The binder covers a mostly helical patch on the PTS system fructose IIA component of Erysipelothrix, where hydrophobic side chains lie beside acidic and polar ones. Nothing here comes from an assay: every structure and every effect on binding is a model's prediction.

The target, possibly one domain of the full protein: MIGIIVTGHGRFAEGLSSSVELIAGAQPQYKSVLFLEESGPEKLSSDLKEAIAEVNTGEGVLVFTDLKGGTPFKESVMIAMNHTDVHVLAGTNLPMLLEASLMRLSEPAIYDFAKSLAETGASQVELFEMPEAEEASDDFSDGI

The starting nanobody, numbered sequentially rather than by an antibody scheme: EVQLVESGGGLVQAGGSLRLSCVASGITFNTPLMAWYRQPPGNERDWVATIVFHSTRYADSVKGRFTVSRDNAKNTLYLQMNSLEPEDTATYYCWDRIRNIWGQGTLVTVSS

At the start, the binder's CDR2 loop supplies most contacts. Val52 and Phe53 cover a stretch of the target including Leu98, Glu99 and Leu102, while His54 and Ser55 hydrogen-bond to target Thr120 and Glu99, respectively. From CDR3, Arg97 reaches the target backbone at Ile23 and Ala24.

Each candidate is built on, and compared with, the best design so far. Mutations always belong to the binder, and the residues they contact to the target.

## Candidate 1

Could Pro32Asn with Phe53Tyr cost the binder some of its grip?

Result: No, the predicted grip tightens greatly, and both mutations carry forward. In CDR1, Pro32 has no steady contact, whereas Asn32 hydrogen-bonds to Gln124. Tyr53 keeps phenylalanine's packing against Pro95, Glu99, Thr120 and Gln124, but loses Leu98. Elsewhere, binder His54 gains a backbone hydrogen bond to Glu99. Added polar groups plausibly suit this partly polar surface, though neither mutation can be credited alone.

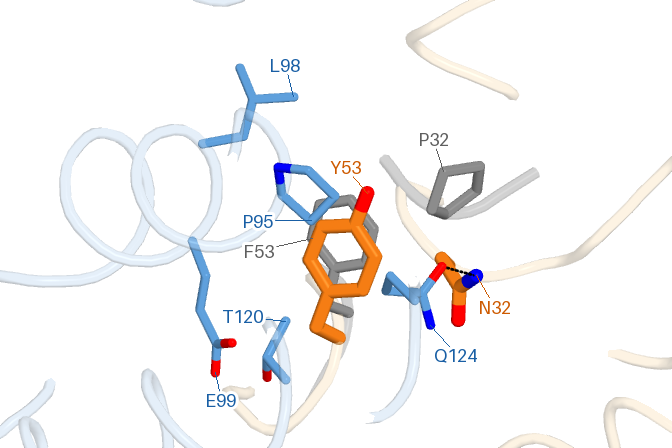
Phe53Tyr and Pro32Asn near target Pro95, Glu99, Thr120 and Gln124, with old side chains gray, new ones orange and target residues blue. These views use one predicted model apiece and draw its polar contacts as dashes; a bond that most other predictions lack is treated as absent in the text.

## Candidate 2

In the computational model, do Ile27Thr and Ser55Gly tighten or loosen the complex?

Result: They loosen it. Shortening CDR1's Ile27 to threonine gives up packing against Pro131. Gly55 loses both of serine's hydrogen bonds to Glu99 and only grazes Glu99 and Met103. Either loss could explain the decline.

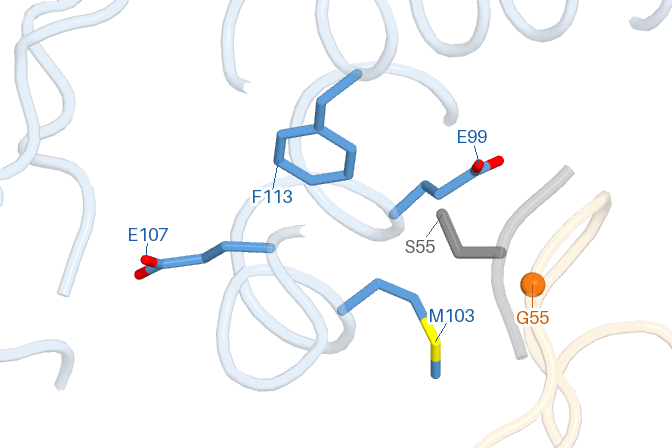
Ser55Gly beside target Glu99 and Met103.

## Candidate 3

Where does His54Leu with Ile98Val belong: stronger binder, weaker binder, or no change?

Result: A much weaker binder, by prediction. The model cannot place it reliably, so its contacts are unknown. Previously, His54 hydrogen-bonds to Thr120 and lies against Glu119, while binder Ile98, in CDR3, touches Ile23. Leucine's side chain cannot hydrogen-bond, which may matter among such polar neighbours.

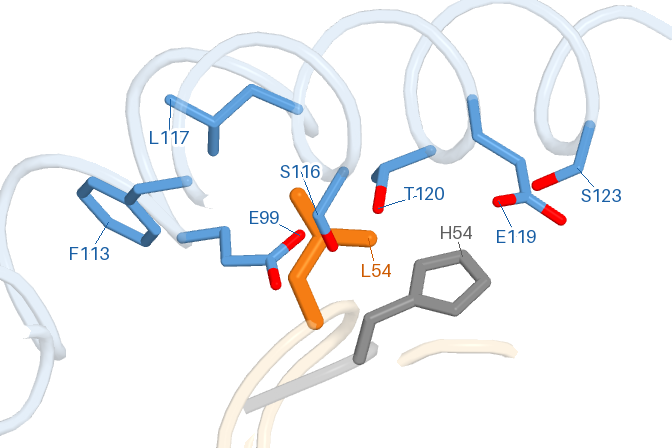
His54Leu, overlaid on the earlier design's pose, near target Glu99, Glu119 and Thr120.

## Candidate 4

Suppose the budget covers only variants predicted to improve binding. Does Val52Ile with Arg97Gln qualify?

Result: It doesn't; predicted binding falls sharply. The larger Ile52 trades contact with Leu102 for Leu98. Gln97 keeps the hydrogen bond to Ile23's backbone but loses arginine's packing against Ile23 and Leu102. Binder Arg57 gains a hydrogen bond to Leu102's backbone, yet both mutated positions stop covering that leucine, a possible cause.

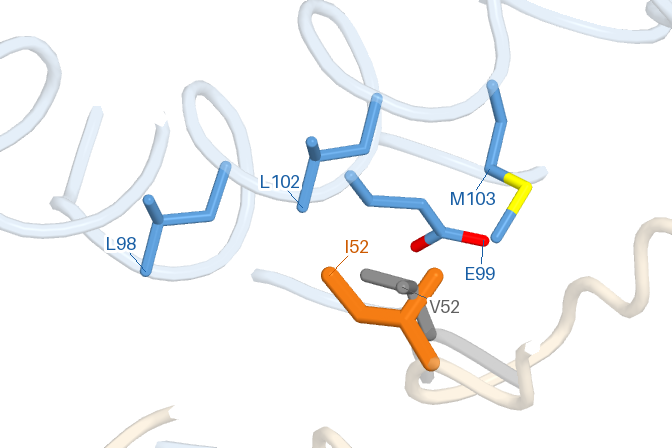
Val52Ile among target Leu98, Glu99, Leu102 and Met103.

## Candidate 5

Might His54Arg with Ile98Val weaken the binder's hold?

Result: No, the modelled hold tightens, and both carry forward. Arg54 keeps the backbone hydrogen bond to Glu99, exchanges the bond to Thr120 for one to Ser116, and forms a salt bridge with Glu119. Val98 loses steady contact with Ile23. Candidate 3 differs only at position 54, so arginine clearly outperforms leucine there, probably because its long, positive side chain complements the glutamate.

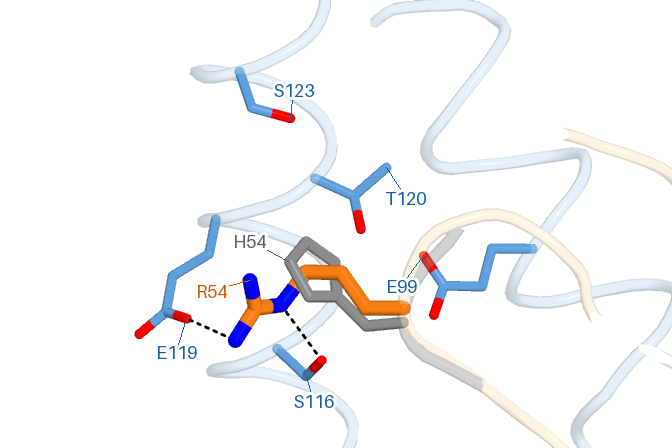
His54Arg beside target Glu99, Ser116, Glu119 and Thr120.

## Candidate 6

Do Tyr53Phe and Arg54Ile make the computed complex tighter or looser?

Result: Much looser. Phe53 touches the same residues as tyrosine, but Ile54 merely rests against Ser116, without the salt bridge or hydrogen bonds. Binder Thr50 also leaves Met103, and Ser55 loses its backbone bond to Glu99. Asn32 regains its Gln124 bond, absent in candidate 5. The contacts point toward position 54 as the larger problem.

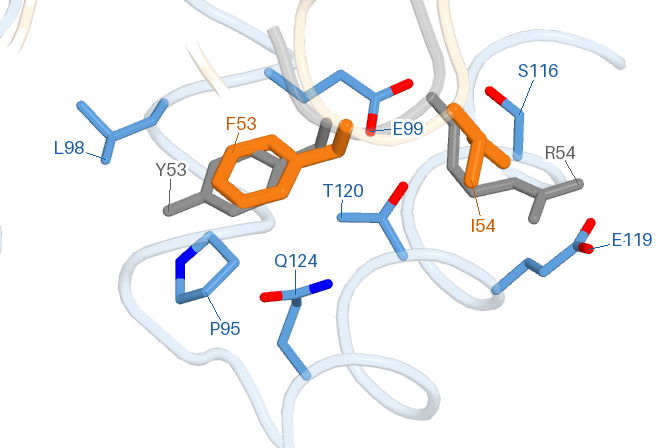
Tyr53Phe and Arg54Ile near target Pro95, Glu99, Ser116, Glu119 and Thr120.

## Candidate 7

Which bin takes Gly26Asp with Arg57Gln: stronger, weaker, or unchanged?

Result: Stronger, in the model, and both carry forward. Position 26, in CDR1, makes no steady contact before or after. In CDR2, Arg57 lies against Leu105 and Ser106, while the shorter, neutral Gln57 lies against Met103 and Ser106. Asn32 bonds to Gln124 again. These modest shifts do not clearly explain the gain.

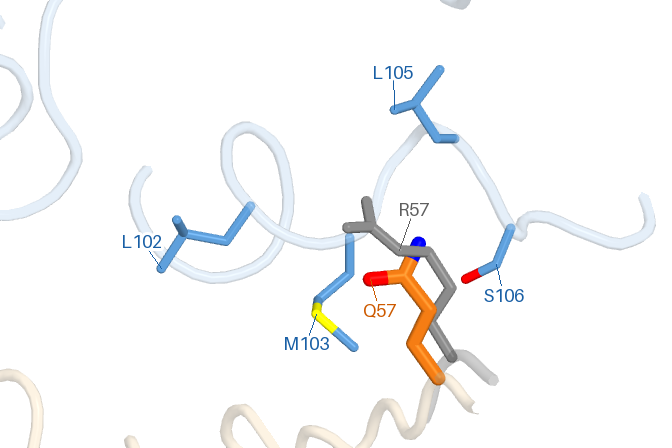
Arg57Gln beside target Met103, Leu105 and Ser106.

## Candidate 8

If only predicted improvements earn funding, does Asn32Leu with Tyr53Phe qualify?

Result: It doesn't; predicted binding drops. Leu32 cannot make asparagine's hydrogen bond and only brushes Gln124. Phe53 adds contact with Leu98, and binder Gln57 gains a bond to Met103's backbone, while Thr50 leaves Met103. This is consistent with a preference for polar groups near Gln124, though the two mutations remain entangled.

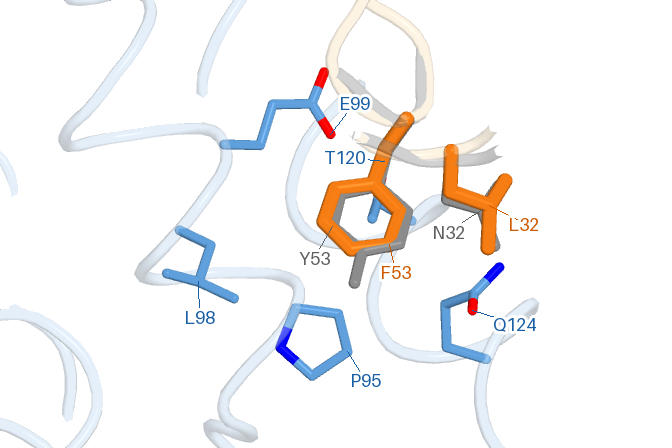
Tyr53Phe and Asn32Leu near target Leu98, Thr120 and Gln124.

## Candidate 9

Could Asn32Asp with Arg97Ser cost the binder some grip?

Result: Yes, the predicted grip loosens greatly, and no dependable pose emerges. Aspartate replaces the amide that bonds to Gln124 with a negative charge. Serine is probably too short to reproduce arginine's contacts with Ile23 and Leu102. Either could be responsible.

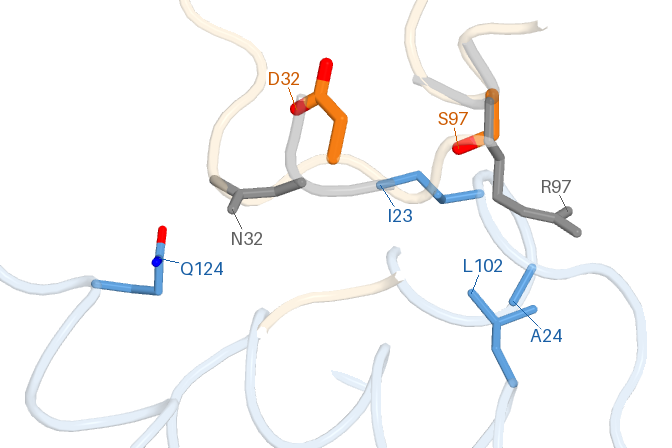
Arg97Ser and Asn32Asp, overlaid on the earlier design's pose, near target Ile23, Leu102 and Gln124.

## Candidate 10

In the model, do Leu33Phe and Thr56Ile tighten or loosen the complex?

Result: They loosen it considerably. In CDR1, Phe33 adds Leu102 to leucine's contact with Leu98, while position 56, in CDR2, stays marginal. Although binder Gln57 gains a bond to Met103's backbone, Asn32 loses its Gln124 bond and Arg97 loses Ile23 altogether. The bulky ring may be displacing its neighbours.

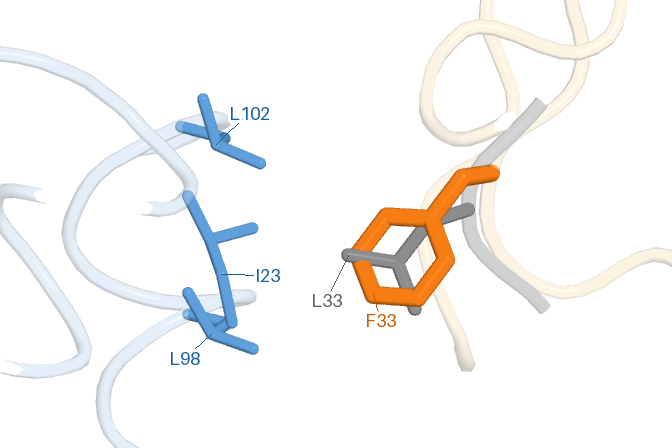
Leu33Phe beside target Ile23, Leu98 and Leu102.

## Candidate 11

How would you sort Thr56Lys with Arg97Phe: stronger, weaker, or no change?

Result: Weaker, by prediction. Lys56, like threonine, only skims Met103 and Ser106. Phe97 still covers Leu102 but loses both the packing and the hydrogen bond at Ile23. Arginine may fit because it offers a hydrocarbon stem and a hydrogen-bonding tip together.

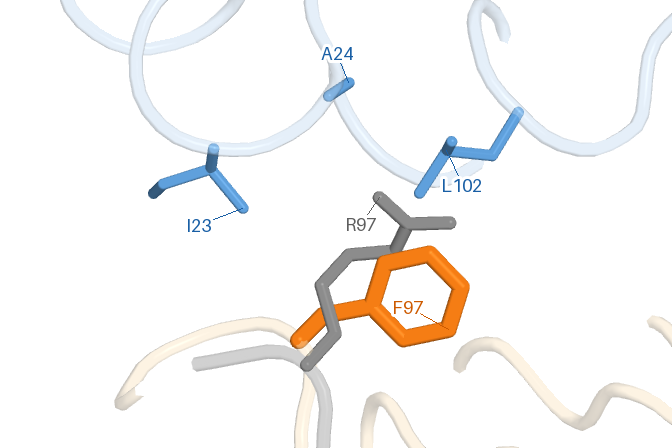
Arg97Phe beside target Ile23, Ala24 and Leu102.

## Candidate 12

On a budget reserved for predicted gains, does Val52Asp with Tyr53Val qualify?

Result: It doesn't; predicted binding plunges, and the model finds no trustworthy placement. In the earlier pose, aspartate would put a negative charge beside Glu99 and the hydrophobic Leu102 and Met103. Valine at 53 would remove the ring spanning Pro95 to Gln124. Both are plausible penalties.

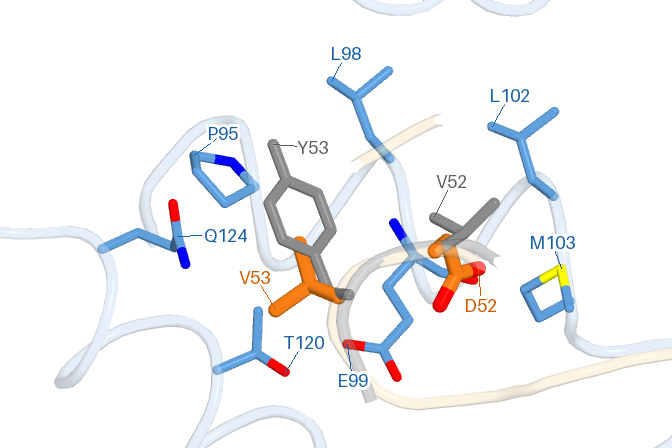
Tyr53Val and Val52Asp, overlaid on the earlier design's pose, near target Pro95, Glu99, Leu102 and Met103.

## Candidate 13

Might Arg54Ser with Gln57Ala loosen the binder's hold?

Result: Yes, the modelled hold loosens. Ser54 hydrogen-bonds to Glu99 and Thr120 but gives up the Glu119 salt bridge and the Ser116 bond. Ala57 scarcely reaches Met103 and Ser106. The decline is milder than with leucine or isoleucine at 54, suggesting that polarity helps, although the accompanying mutations differ.

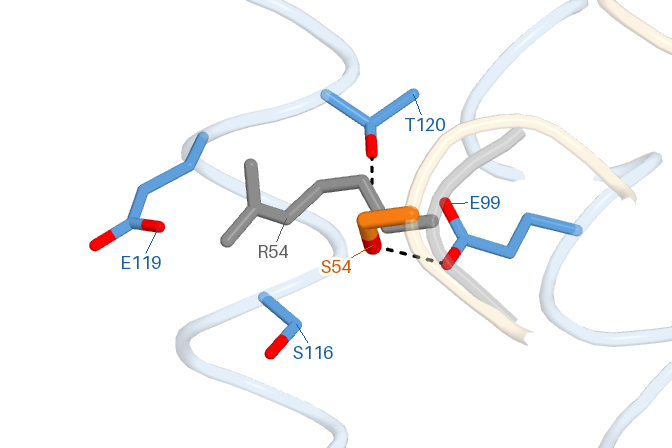
Arg54Ser near target Glu99, Ser116, Glu119 and Thr120.

## Candidate 14

Is the computed complex tighter or looser with Thr56Leu and Gln57His?

Result: Looser. Leu56 remains peripheral, and His57 keeps glutamine's contact with Ser106 but loses Met103. The pose shifts, with binder Leu33 leaving Leu98 and Thr50 leaving Met103. Changes at the edge apparently can unsettle central packing.

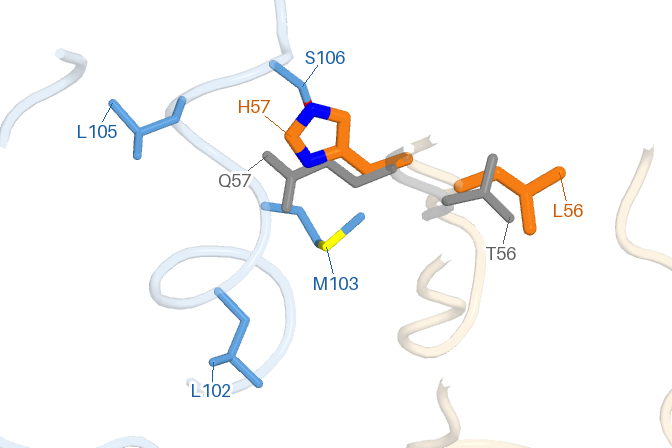
Gln57His and Thr56Leu near target Met103, Leu105 and Ser106.

## Candidate 15

Stronger, weaker, or no change: where does Val52Asp with Arg54Val go?

Result: Far weaker in the prediction, again with no reliable pose. Aspartate replaces the valine that lies against Glu99, Leu102 and Met103, while Val54 cannot form a salt bridge with Glu119. Both Asp52 candidates fare badly, but each also alters another interface residue.

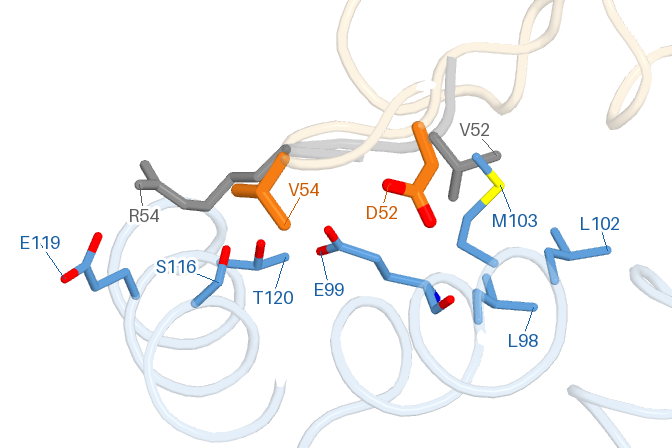
Arg54Val and Val52Asp, overlaid on the earlier design's pose, near target Glu99, Leu102, Met103 and Glu119.

## Candidate 16

Would Ser55Leu with Arg97Gln qualify for a budget limited to predicted improvements?

Result: It wouldn't; predicted binding falls steeply, and the placement is uncertain. Leucine removes the hydroxyl that bonds to Glu99 and may crowd that site. Glutamine at 97 may again lose arginine's packing against Ile23 and Leu102, as in candidate 4.

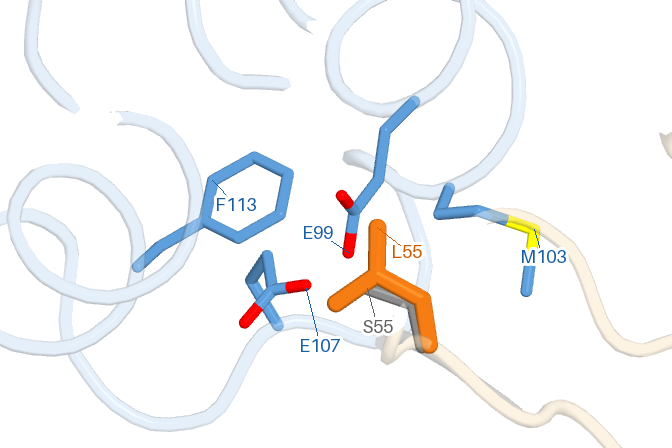
Ser55Leu, overlaid on the earlier design's pose, near target Glu99 and Met103.

## What the target wants

The best design overall is candidate 7, carrying Gly26Asp, Pro32Asn, Phe53Tyr, His54Arg, Arg57Gln and Ile98Val. It is predicted to bind far better than the start, with a confidently modelled interface.

Its sequence: EVQLVESGGGLVQAGGSLRLSCVASDITFNTNLMAWYRQPPGNERDWVATIVYRSTQYADSVKGRFTVSRDNAKNTLYLQMNSLEPEDTATYYCWDRVRNIWGQGTLVTVSS

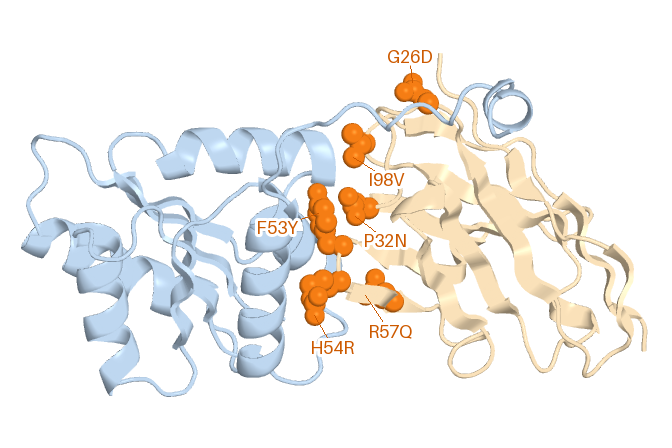
The whole final complex, with the target pale blue, the binder pale orange and side chains that differ from the start as orange spheres.

The predictions favor an interface carried by CDR2: compact, hydrophobic Val52 against Leu102 and Met103, aromatic Tyr53 across Pro95, Thr120 and Gln124, positive Arg54 paired with Glu119, and small, polar Ser55 bonded to Glu99. Around this core, they favor Asn32's amide at Gln124 and Arg97's long reach to Ile23 and Leu102. Binder Ile27, Leu33, Thr50 and Gln57 add supporting packing.

Because mutations come in pairs, most individual preferences are inferences, with arginine over leucine at 54 the cleanest comparison. The predictions argue against hydrophobic side chains at 54, negative charge at 52, extra bulk at 33 or 56, and replacing Ser55 or Arg97.